Mutating a two-helix minibinder against GlpE

The starting design is a 70-residue minibinder, modelled with two helices lying against the bacterial thiosulfate sulfurtransferase GlpE. Every structure here is predicted, and every verdict on binding is calculated from those structures rather than measured.

Target sequence: MAPKHGERFVELCDSVRGQIRECTVADVHAKLEQGQEILLFDVREDHEWEKGHIPQSQHLGKGIIERDIEEKVPDPEAEVYLYCGGGYRSALAAENLQKMGYRNVISMDGGFRGWKEAGYAVET

Starting design: SIEMLRRMIEMYGQMARELIEEREELYKELEAAGQKDEEIKRRIEEIRRRIRMLARMIGRLYRMLARAMQ

Structure prediction before any mutation:
Amino acid sequence: MAPKHGERFVELCDSVRGQIRECTVADVHAKLEQGQEILLFDVREDHEWEKGHIPQSQHLGKGIIERDIEEKVPDPEAEVYLYCGGGYRSALAAENLQKMGYRNVISMDGGFRGWKEAGYAVET
Amino acid sequence: SIEMLRRMIEMYGQMARELIEEREELYKELEAAGQKDEEIKRRIEEIRRRIRMLARMIGRLYRMLARAMQ
Repeated sequence: MAPKHGERFVELCDSVRGQIRECTVADVHAKLEQGQEILLFDVREDHEWEKGHIPQSQHLGKGIIERDIEEKVPDPEAEVYLYCGGGYRSALAAENLQKMGYRNVISMDGGFRGWKEAGYAVET
Repeated sequence: SIEMLRRMIEMYGQMARELIEEREELYKELEAAGQKDEEIKRRIEEIRRRIRMLARMIGRLYRMLARAMQ
């Protein structure tokens, strides 16, 4: 069952969705099935990551991603996919990375919950 | 057939991408309305439901494809 988000949080996230790039869980899944190497970051908390995450993703929590992204992705033109639990936290992270000059950041709509609902493979 | 399954996956994937693009425009309209348009909100939620359904269908198709390829 998806968590019910507070109205103010939803409004904040929705206010940026028209200004960021989003993709579907199926888009990311297709890239992985085709053997593409993609920069895919899970911005959830440590305990969420430990319980399961998308294969080939890297963990980079929302609380630190702005500080640490340049070490992991020094090229601001690189294509970067972000996901969280449902696509809310990752939308906000995507906006911040765009402000930092990252021009090809994509937030995966539906997040890890949508990934699992679709029946796609997970890793622990 | 494997070719049929691949075409169905591609078709449903394209449908979901088009829905994401439609939703992006609705979010821009909602922001211009100060987050105060209930009809736009309803349309966005319907699109979310349709995208989730398409992702599940694509997942089933991939599982069928994997079986057909073994």

The binder's first helix runs along the target from E11 to D27, with binder R17 forming a salt bridge to target D27 and binder R23 pairing with target E22 and D109. The second helix reaches the target's H29 and E33 and the stretch from E117 to Y120. A script chooses the mutations, and each variant is compared with the parent sequence, meaning the best design up to that point.

Binder Q35, in the loop between the helices, rests against target E11. What does Q35F do to predicted recognition of the target? Recognition suffers badly. The phenylalanine lies against target D14 and S15 instead, while binder E24 and E31 lose their contacts with target G18 and S15. An aromatic ring probably suits this polar patch poorly and unsettles its neighbours.

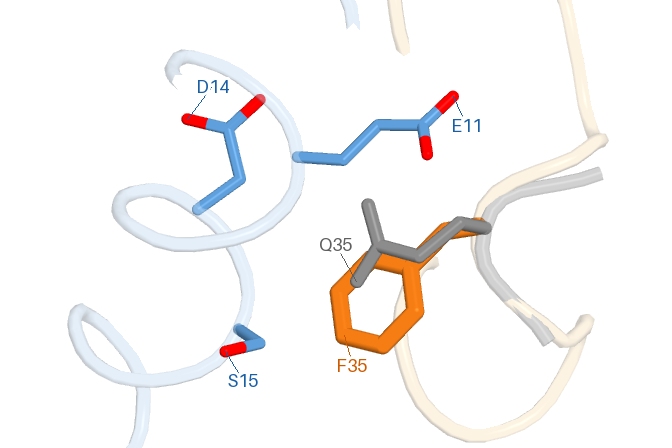
Q35F near target E11, D14 and S15, with the old side chain gray, the new one orange and the target's residues blue. Only one of the repeated predictions is pictured each time, with dashes for its possible hydrogen bonds; the text follows the consensus of the predictions, so the two can differ.

Binder I20, on the first helix, sits against target E22, T24 and D109. Is the I20K variant predicted to bind less well than the parent sequence? Yes, far less well. The prediction cannot place the complex reliably, so there are no new contacts to interpret. The nearby acids might seem to invite a lysine, but the site may depend more on a compact, nonpolar side chain.

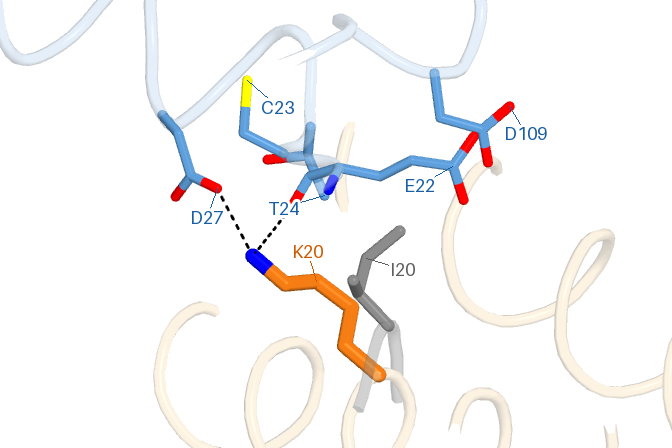
I20K with target E22, C23, T24, D27 and D109.

Further along that helix, binder Y27 lies against target D14 and R17. With Y27H, does the modelled binder become less sticky? Yes, much less. Histidine touches the same residues and even adds a hydrogen bond to the backbone of target D14, so the contacts alone do not explain the drop. Perhaps tyrosine's larger ring covers this surface better.

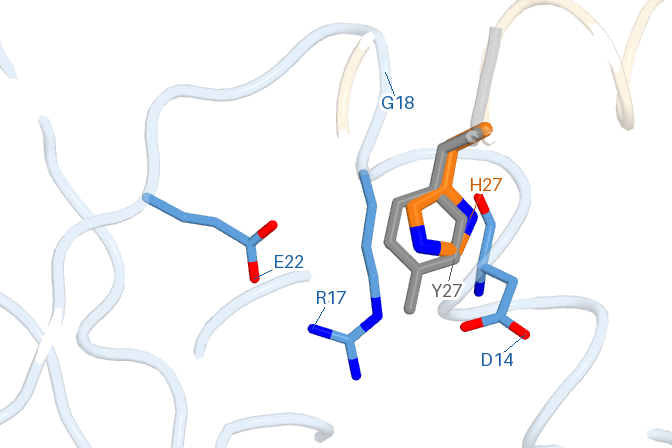
Y27H with target D14, R17, G18 and E22.

Binder G59, on the second helix, only grazes target A118 and Y120. Does G59S leave predicted binding better or worse? Far worse, and the binder's placement becomes too uncertain to read. Glycine may let the helix approach the target so closely that even a serine gets in the way.

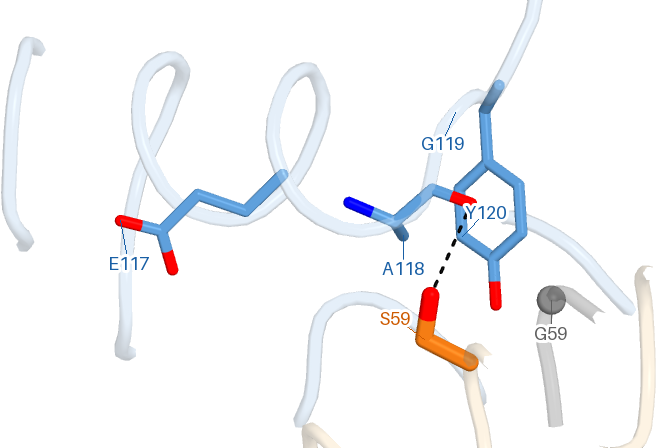
G59S with target E117, A118, G119 and Y120.

Binder K28, on the first helix, leans on G18 in a target loop. How does the K28R variant compare with the parent sequence in predicted affinity? It falls far short. No dependable model of the complex emerges, leaving the cause unclear. Arginine keeps the positive charge, so its broader tip is one possible culprit.

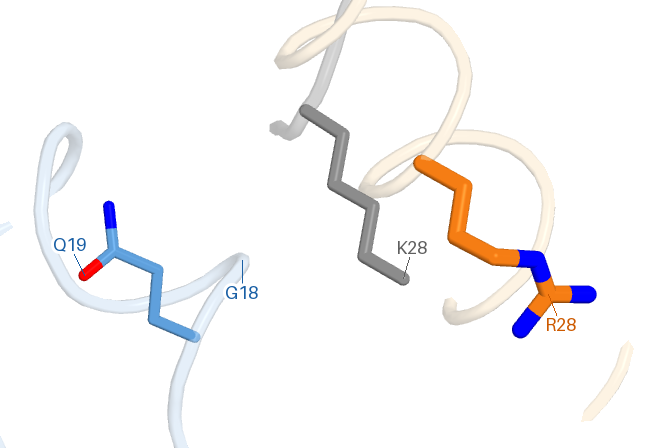
K28R with target G18 and Q19.

The I20L variant changes the binder isoleucine that meets target E22, T24 and D109. Would the prediction prefer it to the parent sequence? Yes, it is expected to bind better. Leucine touches target E22, C23 and T24, although binder E24 loses contact with target G18. Branching farther from the backbone may help the side chain fit this loop while staying nonpolar. I20L is carried forward.

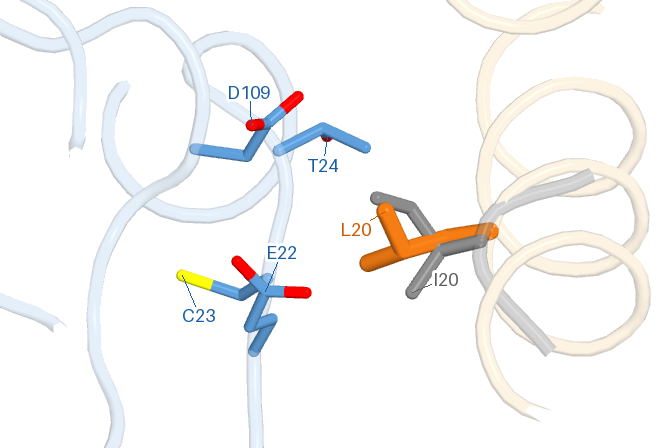
I20L with target E22, C23, T24 and D109.

On the first helix, binder E24 now only brushes target R17, G18 and I20, while binder E31 touches target S15. What effect does E24R/E31V have on predicted recognition? It improves. The arginine reaches target G18 and hydrogen bonds to the backbone of target G18 and I20, and the valine keeps the S15 contact. Elsewhere, binder Q35 gains a hydrogen bond to target E11's backbone, and binder L20 and I58 meet target D109 and A26 respectively, though binder R48 and I51 lose contacts.

Arginine is a good donor for exposed backbone carbonyls, and removing acids may help near an acidic surface, but this variant cannot divide the credit. Both mutations join the parent sequence.

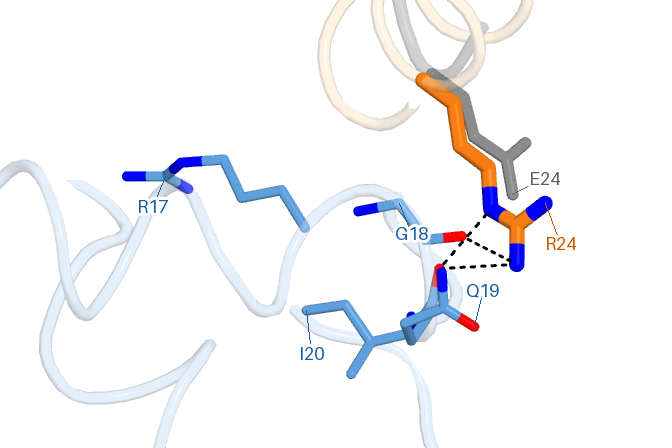
E24R with target R17, G18, Q19 and I20.

Binder R24 now hydrogen bonds to the backbone of target G18 and I20. Is the R24Q variant expected to bind less well? No, about as well. Glutamine makes the same hydrogen bonds and still touches target G18, suggesting that donating to the backbone matters more than carrying a positive charge. The parent sequence keeps R24.

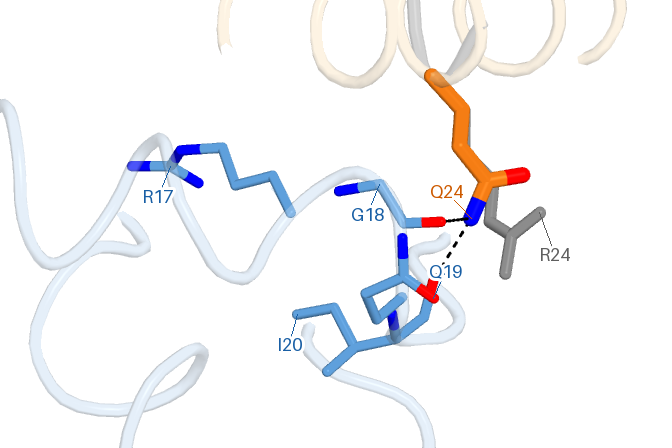
R24Q with target R17, G18, Q19 and I20.

Binder R24 and K28 both touch target G18, with R24 also bonding to the loop's backbone. Does R24E/K28L make the binder less sticky in the prediction? Yes, less sticky. Both new residues still touch target G18, but the hydrogen bonds from position 24 are gone. Glutamate's inability to donate them is a likely cause, although the leucine may contribute.

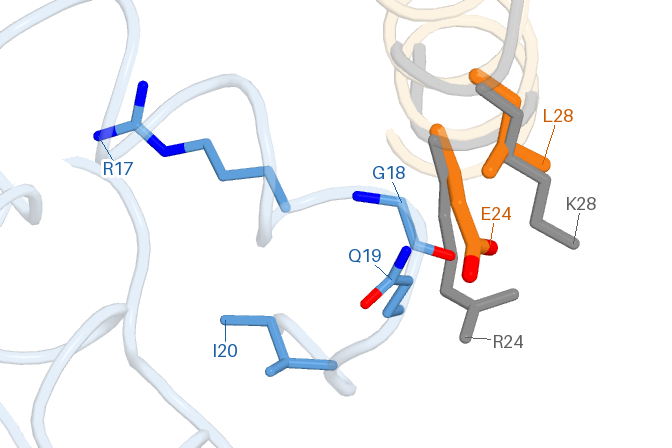
R24E/K28L with target R17, G18, Q19 and I20.

Binder A16, on the first helix, makes only glancing contact with target T24. Is computed binding better or worse with A16I? Neither, it looks about equal. Isoleucine settles against target T24 and binder R48 pairs with target D109, but binder R17 loses its salt bridge to target D27 and binder L20 leaves target E22. Gains and losses may cancel, and A16 stays.

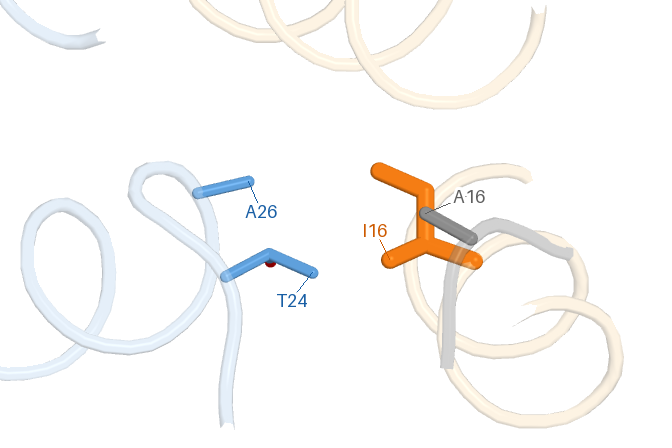
A16I with target T24 and A26.

Binder R17 forms the salt bridge to target D27. How does the R17Y variant compare in predicted affinity? It matches the parent sequence closely. Tyrosine finds no consistent partner on the target, while binder I51 gains contact with target T24 and binder L20 loses target D109. The salt bridge appears dispensable, perhaps because water competes for it. R17 is retained.

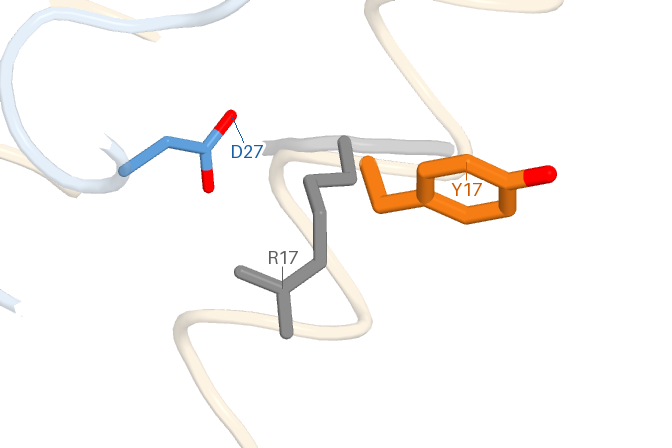
R17Y with target D27.

Binder I58, on the second helix, rests on target A26. Would the I58L variant be preferred for engaging the target? No, neither is predicted to bind better. Leucine only skims target A26 and Y120, while binder Y62 picks up target A30. This spot seems to tolerate either nonpolar shape, and I58 remains.

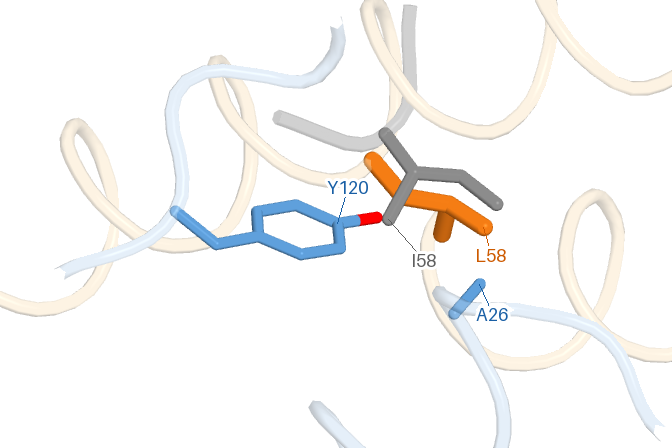
I58L with target A26 and Y120.

Binder R24 bonds to the target loop's backbone, and binder R48, on the second helix, sits near the similarly charged target R17. How does R24E/R48I affect predicted recognition? It suffers greatly. Neither new residue keeps a consistent hold on the target. Any relief of charge repulsion seems outweighed, perhaps by the lost backbone bonds, although R48 could have a useful role of its own.

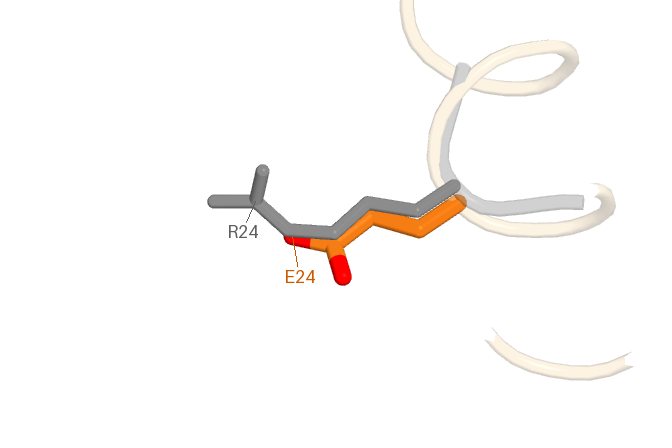
R24E, with the parent binder overlaid on the new pose and no target residues drawn.

R24H puts a histidine in place of the binder arginine that bonds to target G18 and I20. Is this variant predicted to bind less well than the parent sequence? No, just about as well. Histidine keeps those backbone hydrogen bonds and adds one to the backbone of target R17. Like glutamine, it can act as a donor, which probably explains the tie. R24 stays.

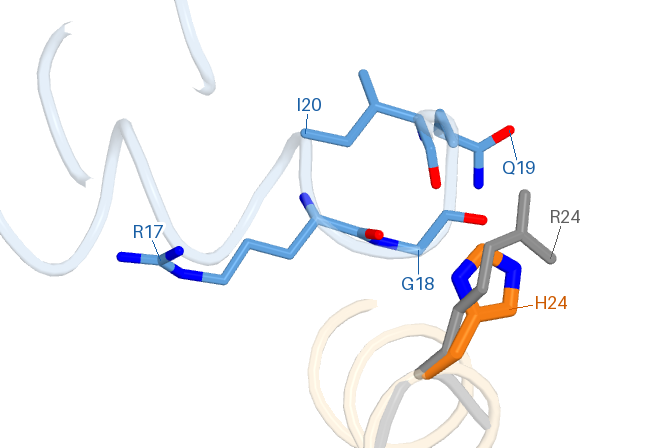
R24H with target R17, G18, Q19 and I20.

Binder L20 touches target E22, C23, T24 and D109. Does the reversion L20I make the modelled binder less sticky? No, it is about equally sticky. Isoleucine keeps these contacts except for C23. Leucine's earlier advantage therefore seems to depend on the surrounding sequence, which now includes R24 and V31. The parent sequence keeps L20.

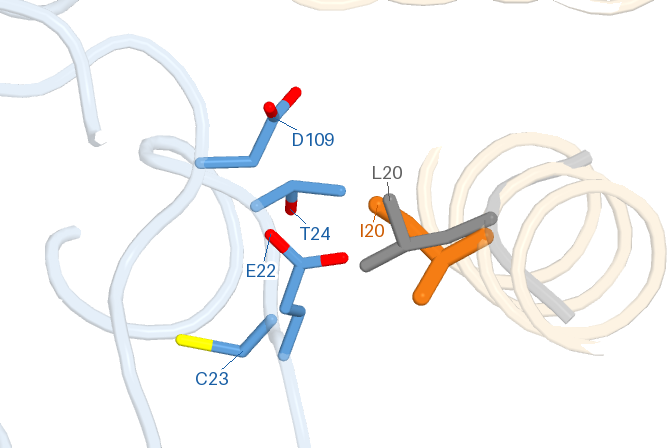
L20I with target E22, C23, T24 and D109.

Binder L20 lies against target E22, C23, T24 and D109, and binder R48 remains near target R17. Does L20K/R48P leave predicted binding better or worse? Much worse. Lysine still touches target E22, C23 and T24, but proline makes no lasting contact and binder I58 loses target A26. Lysine at position 20 already fared badly alone, and proline tends to disrupt helices, so either could be responsible.

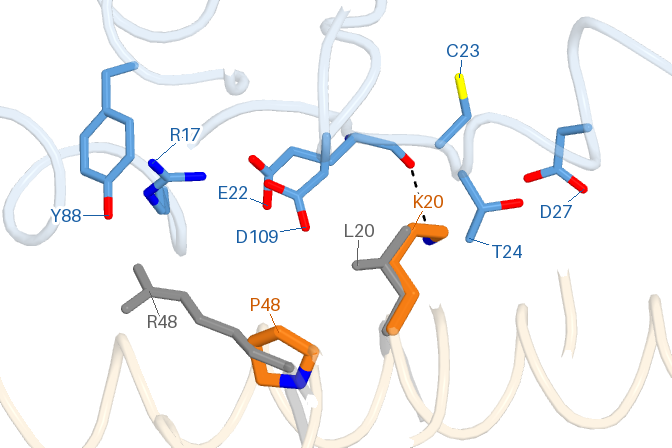
L20K/R48P with target R17, E22, C23, T24, D27, Y88 and D109.

On the second helix, binder A55 and G59 both lightly brush target A118 and Y120, and A55 also grazes target V25. How does A55W/G59V compare with the parent sequence in expected affinity? It falls well short. Tryptophan reaches target V25, D109, G110 and G114, and valine meets target A118, but binder L20 and Y62 lose target E22 and E33 respectively. The added bulk may prop the binder away. Given the G59S result, valine is a suspect, though the tryptophan's share is unknown.

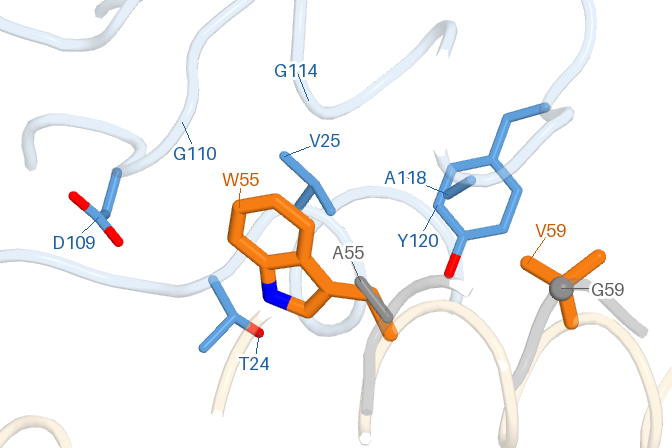
A55W/G59V with target T24, V25, D109, G110, G114, A118 and Y120.

Binder R24 bonds to the backbone of target G18 and I20, and binder V31 touches target S15. Would the prediction favor R24N/V31E? No, the parent sequence is expected to bind better. Asparagine bonds to the backbone of target R17 instead. Glutamate keeps the S15 contact, but binder Q35 loses its hydrogen bond to target E11. Asparagine may lack the reach for the original bonds, or the restored acid may be unwelcome near target E11 and D14.

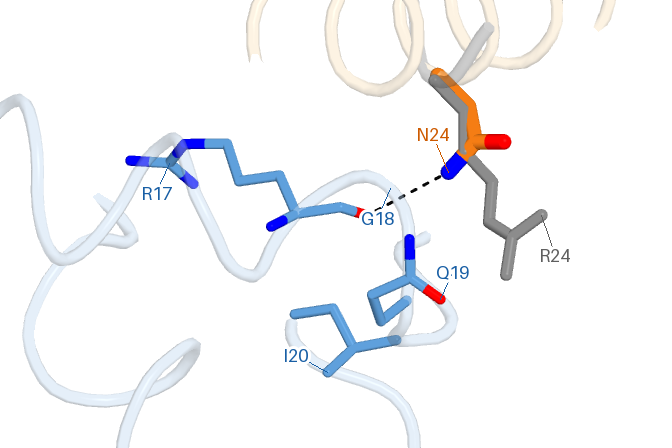
R24N with target R17, G18, Q19 and I20.

Binder A55 sits at the very limit of contact with target V25, A118 and Y120. What does A55E do to predicted recognition? Recognition improves. Glutamate lies against target T24 and V25 and hydrogen bonds to the backbone of target V25 and A26, while binder Y62 shifts from target E33 to Y120. V25 and A26 begin a target helix, where backbone NH groups are exposed, so the carboxylate probably caps that helix. A55E is carried forward.

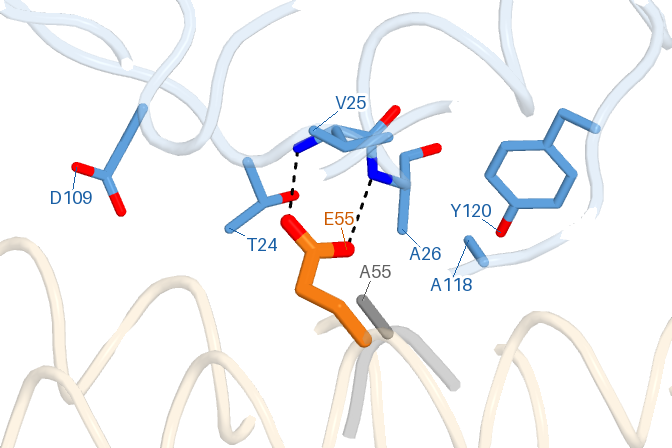
A55E with target T24, V25, A26, D109, A118 and Y120.

The best design overall is I20L/E24R/E31V/A55E. It is predicted to bind far better than the starting design, and its interface is modelled with confidence.

Final design: SIEMLRRMIEMYGQMARELLEERRELYKELVAAGQKDEEIKRRIEEIRRRIRMLERMIGRLYRMLARAMQ

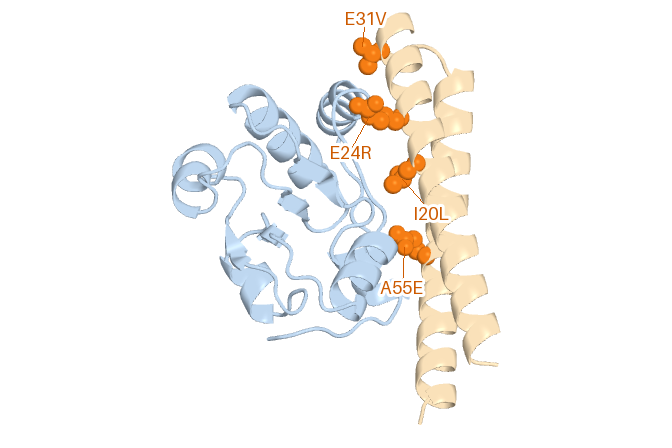
The final complex, with the target pale blue, the binder pale orange and the side chains that differ from the start shown as orange spheres.

Against GlpE, the predictions favor side chains that complement the target's exposed backbone. Binder position 24 does best with a donor that reaches target G18 and I20, whether arginine, glutamine or histidine. Position 55 favors glutamate, accepting hydrogen bonds from target V25 and A26. Between these sites, position 20 suits leucine or isoleucine against target E22 and T24. The predictions also favor keeping binder Y27 against target D14 and R17, K28 beside target G18, Q35 near target E11, and glycine at 59 next to target A118 and Y120. Valine at 31 belongs to the best design, though it is never tested alone, and binder positions 16, 17 and 58 tolerate the substitutions tried.

The predictions argue against lysine at binder position 20, histidine at 27, arginine at 28, phenylalanine at 35 and added bulk at 59. Glutamate or asparagine at 24 and replacements for R48 also look risky, though that evidence comes from paired mutations.